The target is translation initiation factor IF-1 from Candidatus Shapirobacteria, a small protein that helps bacteria begin protein synthesis.

Target sequence: MKDITIKGLVTEVLPDQLFRVKLEDDKLIVAYLAGRLRLHHIRCLTGDTVSLVLSPDGNKGRIVYRG

Our starting 84-residue minibinder: GIITKKVIRKRFKKLAKKYQYLDSPGKIKEAKKDLKKLVDKLVSKIRKQGSEEEEELLALVYDYQPWFYLLIYQNQEFIDAEEQ

The site on the target combines a helical stretch from Gly35 to His40, strand residues including Leu18, Val30, Tyr32 and Lys60, and nearby loops. The binder meets it mainly with its third helix, where all mutations lie unless noted. Every structure and binding effect here comes from computation, not measurement. Each mutant is made from the running best, initially the starting design.

## Mutant 1

Binder Ala59 touches target Arg36, and Leu70 touches target Val30, Tyr32 and Lys60. What's the verdict on p.Ala59Ser + p.Leu70Tyr?

Prediction: Unfavorable, with much weaker binding. No reliable complex emerges. Tyrosine may be too bulky, but either mutation could be responsible.

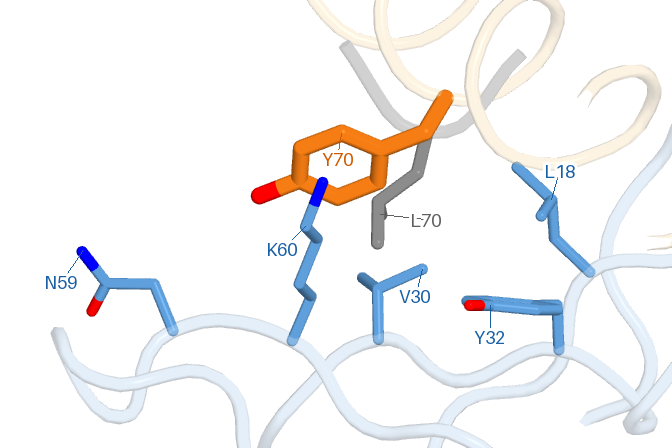
Binder p.Leu70Tyr, with the old side chain gray, the new one orange, and target residues including Val30, Tyr32 and Lys60 blue. These views use one predicted model apiece and draw its polar contacts as dashes; some don't hold up in repeat predictions, and the text doesn't count them.

## Mutant 2

Binder Asp63 hydrogen-bonds to the target's Gly35 backbone and forms a salt bridge with its Arg62. Does p.Asp63Ile help or harm binding?

Prediction: It harms, greatly. The binder cannot be placed with confidence, perhaps because isoleucine's side chain offers no polar bonding.

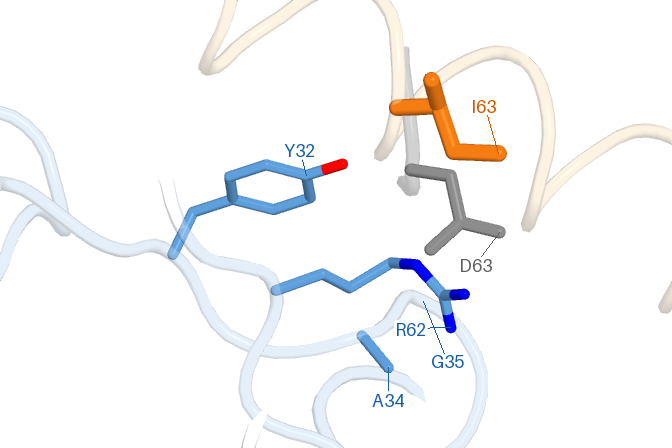
p.Asp63Ile beside target Gly35 and Arg62.

## Mutant 3

Binder Glu56 grazes target Arg36, which Ala59 rests against. Is binding better or worse with p.Glu56Asp + p.Ala59Val?

Prediction: Far worse. Asp56 gains a salt bridge to target Arg36 and Val59 touches target Gly35 and Arg36, but Asp63 loses its bridge to target Arg62. Branched valine may wedge the helices apart, though its effect is not isolated.

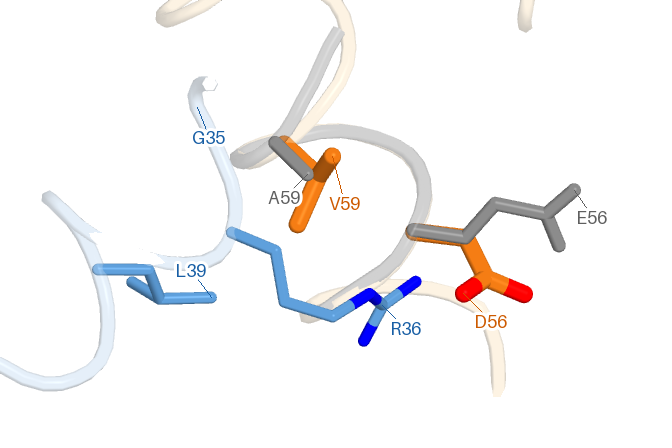
p.Glu56Asp + p.Ala59Val near target Gly35, Arg36 and Leu39.

## Mutant 4

Binder Pro66 and Trp67 both lean on target Tyr32. Does p.Pro66Ile + p.Trp67Lys weaken or strengthen binding?

Prediction: It weakens it sharply, leaving no dependable arrangement. Added bulk at 66 or the missing aromatic ring at 67 could explain this.

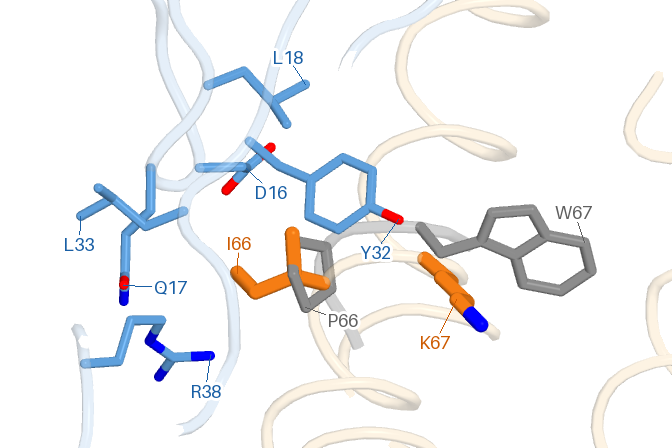
p.Pro66Ile + p.Trp67Lys near target Leu18, Tyr32 and Arg38.

## Mutant 5

Binder Leu70 lies against target Val30, Tyr32 and Lys60. What's the verdict on p.Leu70Ala?

Prediction: Favorable, with stronger binding, and this becomes the running best. Ala70 keeps only target Lys60, and Asp63 loses its salt bridge to target Arg62. Lost contacts don't explain a gain; perhaps the smaller side chain relieves crowding.

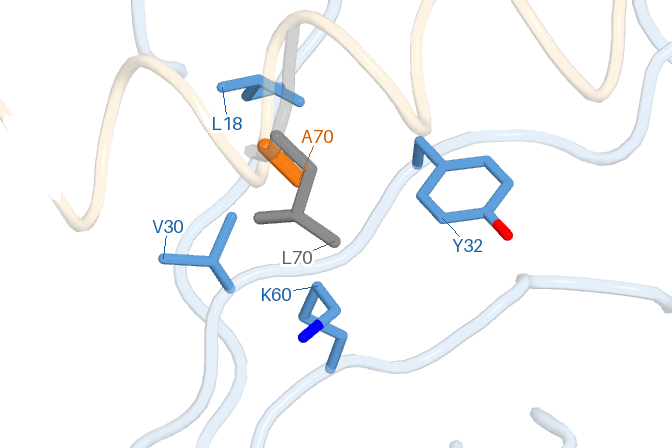
p.Leu70Ala facing target Val30, Tyr32 and Lys60.

## Mutant 6

Binder Asp63 still hydrogen-bonds to the backbone of target Gly35. Does p.Asp63Val help or harm?

Prediction: It harms binding badly, and no trustworthy complex results. With the salt bridge already gone, the backbone hydrogen bond looks like the important loss.

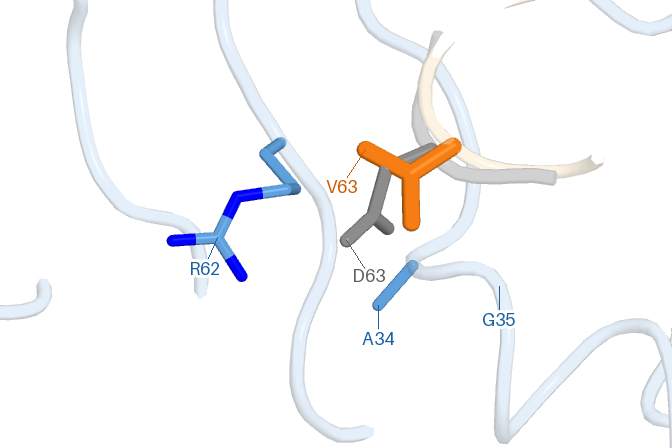
p.Asp63Val beside target Ala34, Gly35 and Arg62.

## Mutant 7

Binder Tyr69 contacts target Asp16 and Leu18, while Ala70 meets target Lys60. Is p.Tyr69Lys + p.Ala70Trp better or worse than the running best?

Prediction: Far worse, with the binder's placement uncertain. Tryptophan plausibly overfills position 70, although the lysine may contribute.

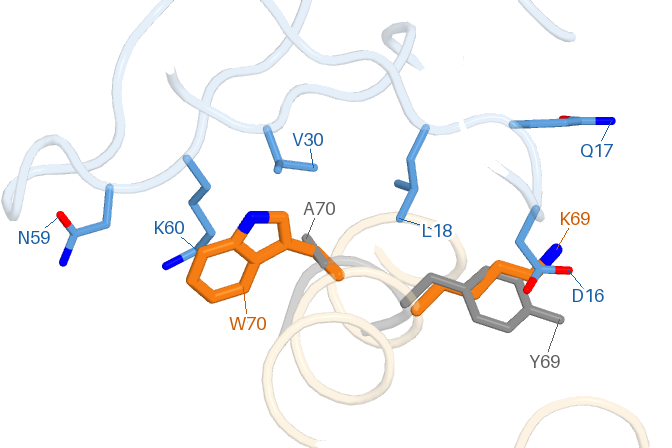
p.Tyr69Lys + p.Ala70Trp near target Asp16, Leu18 and Lys60.

## Mutant 8

Binder Leu71 and Gln74 both touch target Lys60, the glutamine also hydrogen-bonding to it. Does p.Leu71Arg + p.Gln74Arg weaken or strengthen binding?

Prediction: It weakens it. Arg71 finds no lasting partner. Arg74 forms a salt bridge with target Asp57 but sits near target Lys60, so repulsion and lost packing may outweigh the gain.

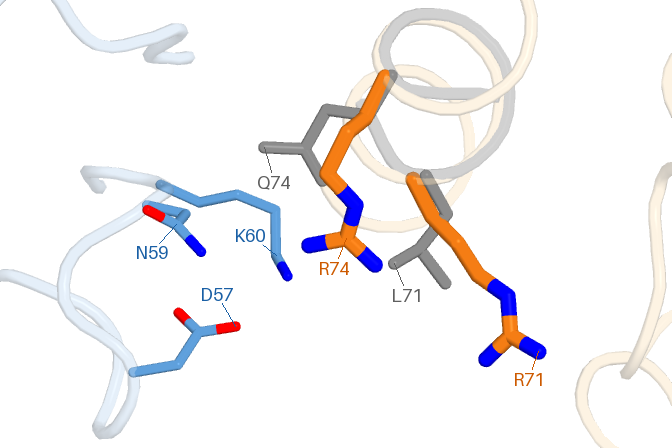
p.Leu71Arg + p.Gln74Arg near target Asp57, Asn59 and Lys60.

## Mutant 9

Binder Lys33, in the second helix, has no stable target contact; Gln65 hydrogen-bonds to target Arg38. What's the verdict on p.Lys33Glu + p.Gln65Ala?

Prediction: Unfavorable, with weaker binding. Neither new residue holds the target, and packing elsewhere shows both gains and a loss. The missing hydrogen bond is a plausible cause, but the charge reversal may also matter.

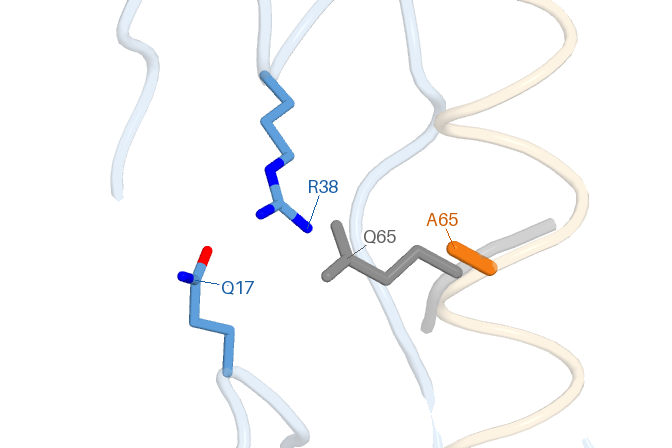
p.Gln65Ala beside target Gln17 and Arg38.

## Mutant 10

Binder Trp67 rests on target Tyr32, and Glu77 forms a salt bridge with target Arg20. Does p.Trp67Phe + p.Glu77Gln help or harm?

Prediction: Neither, really, so the running best stays. Phe67 touches target Tyr32 and Lys60, while Gln77 loses the bridge. New packing, including contacts with target Gln17 and Val30 elsewhere, may compensate.

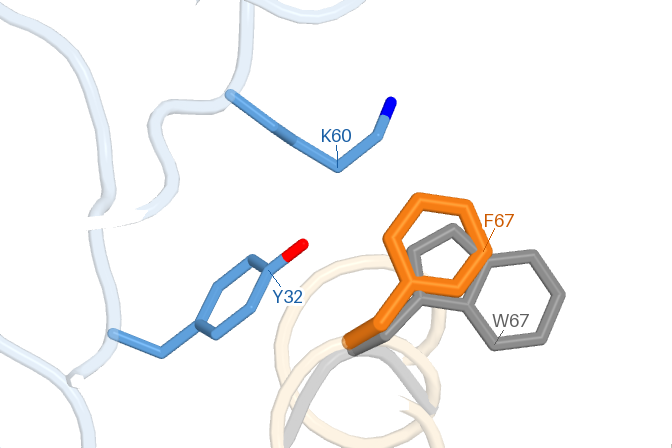
p.Trp67Phe facing target Tyr32 and Lys60.

## Mutant 11

Binder Ala59 sits against target Arg36. Is binding better or worse with p.Ala59Leu?

Prediction: Far worse. Leu59 reaches target Arg36 and Leu39, and Tyr62 gains a backbone hydrogen bond with target Arg38. But binder Glu55 loses target Arg36 and His40, and binder Leu58 loses target Leu39. The larger side chain apparently displaces its neighbors.

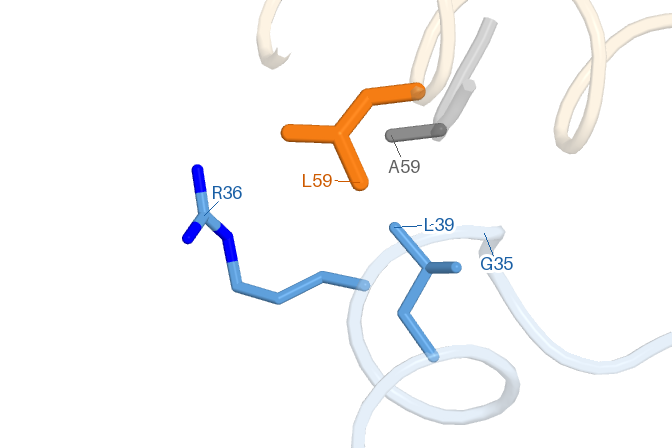
p.Ala59Leu beside target Gly35, Arg36 and Leu39.

## Mutant 12

Binder Asp63 accepts a hydrogen bond from the target's Gly35 backbone. Does p.Asp63His weaken or strengthen binding?

Prediction: It weakens it greatly, giving no credible complex. Polarity alone seems insufficient; aspartate's size and negative charge probably suit this basic patch.

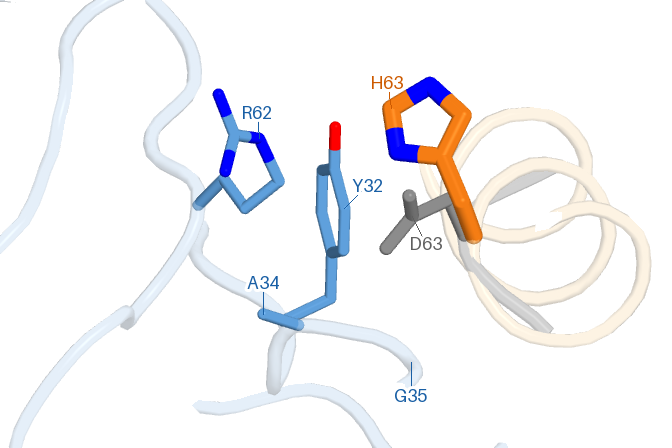
p.Asp63His near target Tyr32, Gly35 and Arg62.

## Mutant 13

Binder Gln65 hydrogen-bonds to target Arg38, and Gln74 touches and hydrogen-bonds to target Lys60. What's the verdict on p.Gln65Tyr + p.Gln74Tyr?

Prediction: Unfavorable, with far weaker binding. The docking is unresolved. Rigid rings may not fit where flexible glutamines do, but we cannot blame either alone.

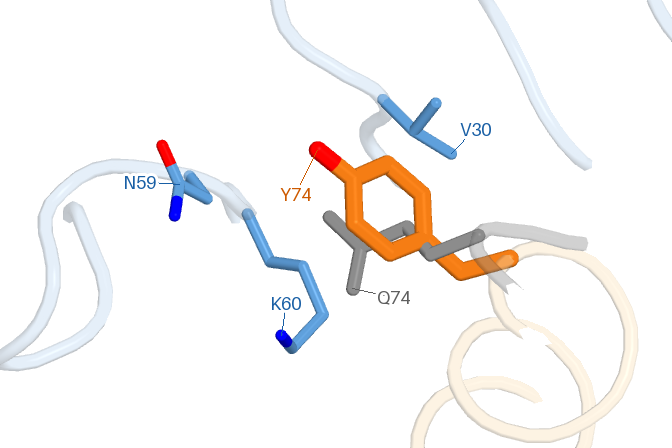
p.Gln74Tyr beside target Val30, Asn59 and Lys60.

## Mutant 14

Binder Ala70 touches only target Lys60. Does p.Ala70Gln help or harm?

Prediction: It harms binding severely. Yet Gln70 hydrogen-bonds to the backbone of target Val30 and Gly61 and contacts target Tyr32 and Lys60. These contacts don't explain the result; crowding may cost more than they return.

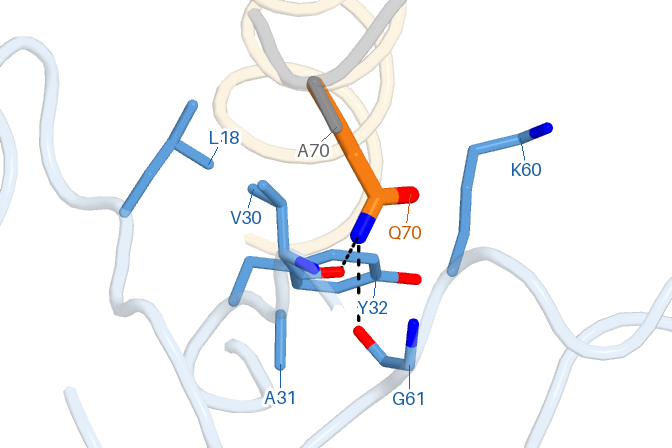
p.Ala70Gln among target Val30, Tyr32, Lys60 and Gly61.

## Mutant 15

Binder Pro66 presses on target Tyr32. Is p.Pro66Gly better or worse than the running best?

Prediction: Better, and it is carried forward with Ala70. Gly66 only brushes target Leu18, Tyr32 and Arg38. Binder Ala59, Asp63 and Trp67 gain contacts with target Gly35, Arg62 and Lys60 respectively, while binder Tyr62 loses target Gly35. Removing proline's ring may let the helix settle closer.

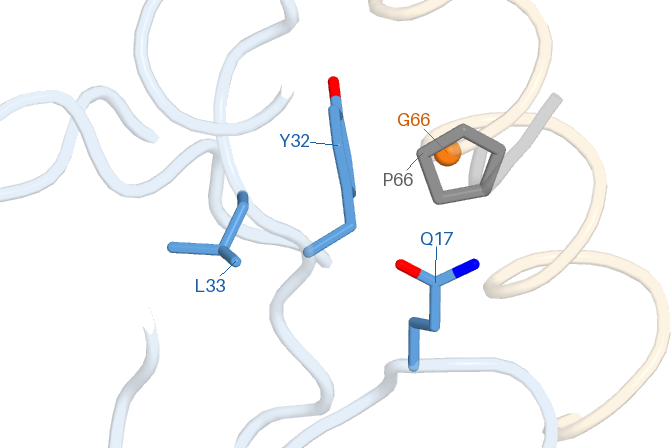
p.Pro66Gly near target Gln17, Tyr32 and Leu33.

## Mutant 16

Binder Trp67 now touches target Tyr32 and Lys60, and Tyr69 touches target Asp16 and Leu18. Does p.Trp67Tyr + p.Tyr69Arg weaken or strengthen binding?

Prediction: It strengthens it, and both mutations join the running best. Both positions keep their partners, though Arg69 approaches the positive target Arg38 and binder Lys32 loses its salt bridge to target Asp16. Arginine may suit that acidic residue, or the smaller ring may fit better; the credit cannot be divided.

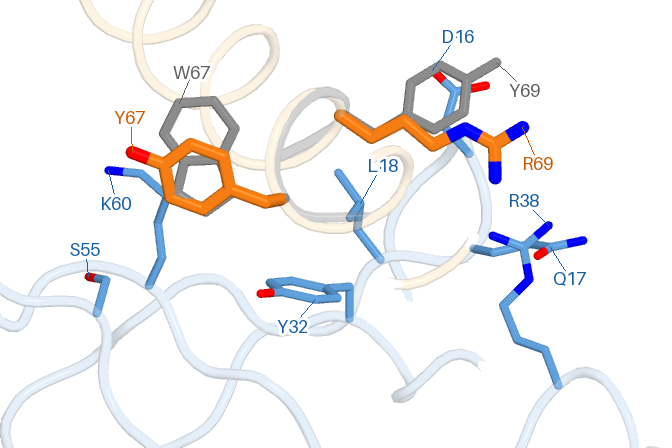
p.Trp67Tyr + p.Tyr69Arg among target Asp16, Leu18, Tyr32, Arg38 and Lys60.

## Mutant 17

Binder Gln65 hydrogen-bonds to target Arg38. What's the verdict on p.Gln65Met?

Prediction: Indifferent, with no real change, so Gln65 stays. Met65 lies against target Arg38, and binder Arg69 trades packing against target Asp16 for a hydrogen bond to its backbone. Packing at 65 can apparently substitute for the polar contact.

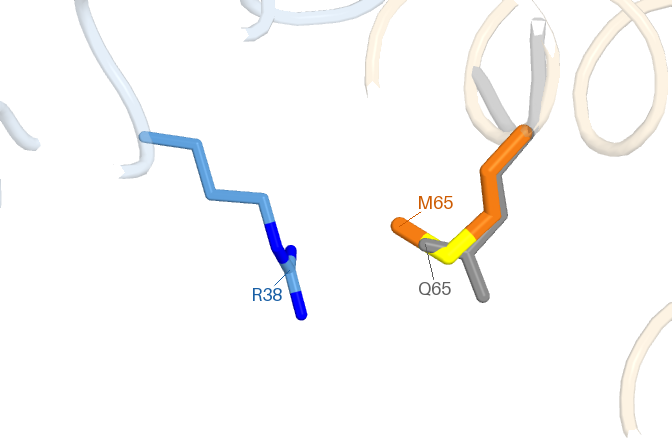
p.Gln65Met beside target Arg38.

## Mutant 18

Binder Ala70 rests against target Lys60. Does p.Ala70Lys help or harm?

Prediction: It harms binding. Lys70 reaches target Val30 and Tyr32, but binder Asp63, Leu71 and Gln74 lose contacts with target Arg62, Lys60 and Asn59 respectively. A longer side chain again seems to disturb the fit.

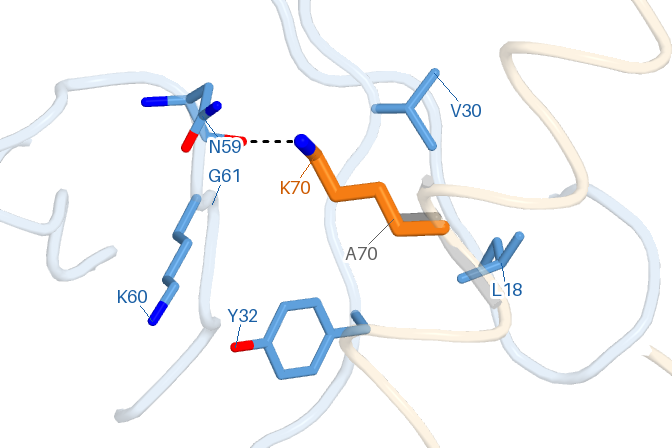
p.Ala70Lys facing target Val30, Tyr32 and Lys60.

## Mutant 19

Binder Glu56 skims target Arg36, while Asp63 bonds to the target's Gly35 backbone and touches its Arg62. Is binding better or worse with p.Glu56Ala + p.Asp63Ser?

Prediction: Far worse. The binder shifts, neither new residue keeps a contact, and binder Glu55 and Leu71 lose their partners. Earlier mutants point to losing Asp63 as the likelier cause, though this pair does not isolate it.

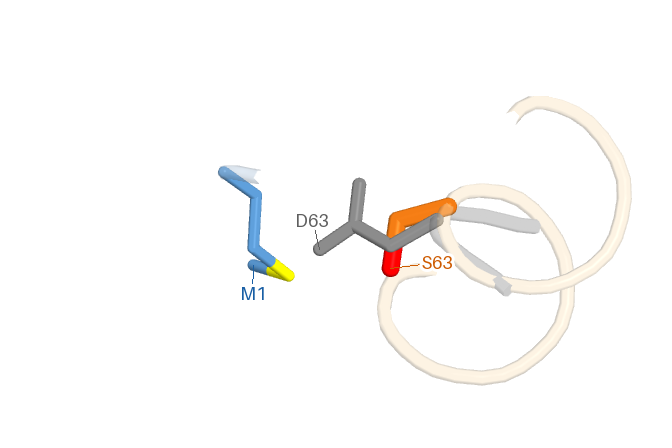
p.Asp63Ser with target Met1, the old binder overlaid on the new pose.

## What does this target want?

The overall best is mutant 16, carrying p.Pro66Gly + p.Trp67Tyr + p.Tyr69Arg + p.Leu70Ala. It is predicted to bind far better than the start, through a confidently modelled interface.

Final sequence: GIITKKVIRKRFKKLAKKYQYLDSPGKIKEAKKDLKKLVDKLVSKIRKQGSEEEEELLALVYDYQGYFRALIYQNQEFIDAEEQ

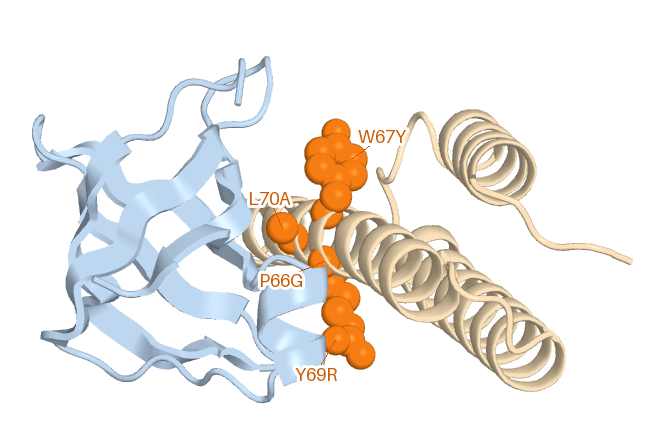
The final complex, with the target pale blue, the binder pale orange and side chains that differ from the start as orange spheres.

The predictions favor one closely seated helix that offers acidic and polar groups to a basic surface. Binder Asp63, bonded to the target's Gly35 backbone, tolerates none of the replacements tried. Binder Glu55 pairs with target Arg36 and His40, and Gln74 with target Lys60. Position 65 accepts glutamine or methionine against target Arg38, while Glu77's salt bridge looks less essential.

For packing, they favor an aromatic ring at binder position 67 against target Tyr32, best as tyrosine together with Arg69. Binder Leu58 and Tyr62 cover target Leu39, and Tyr73 covers target Leu14, Leu18 and Val30, though these binder positions go untested.

They also favor small binder residues where the surfaces meet: alanine at 59 and 70, and glycine at 66. They disfavor bulk at 59 or 70, even when it adds contacts, along with paired arginines at 71 and 74 and paired tyrosines at 65 and 74.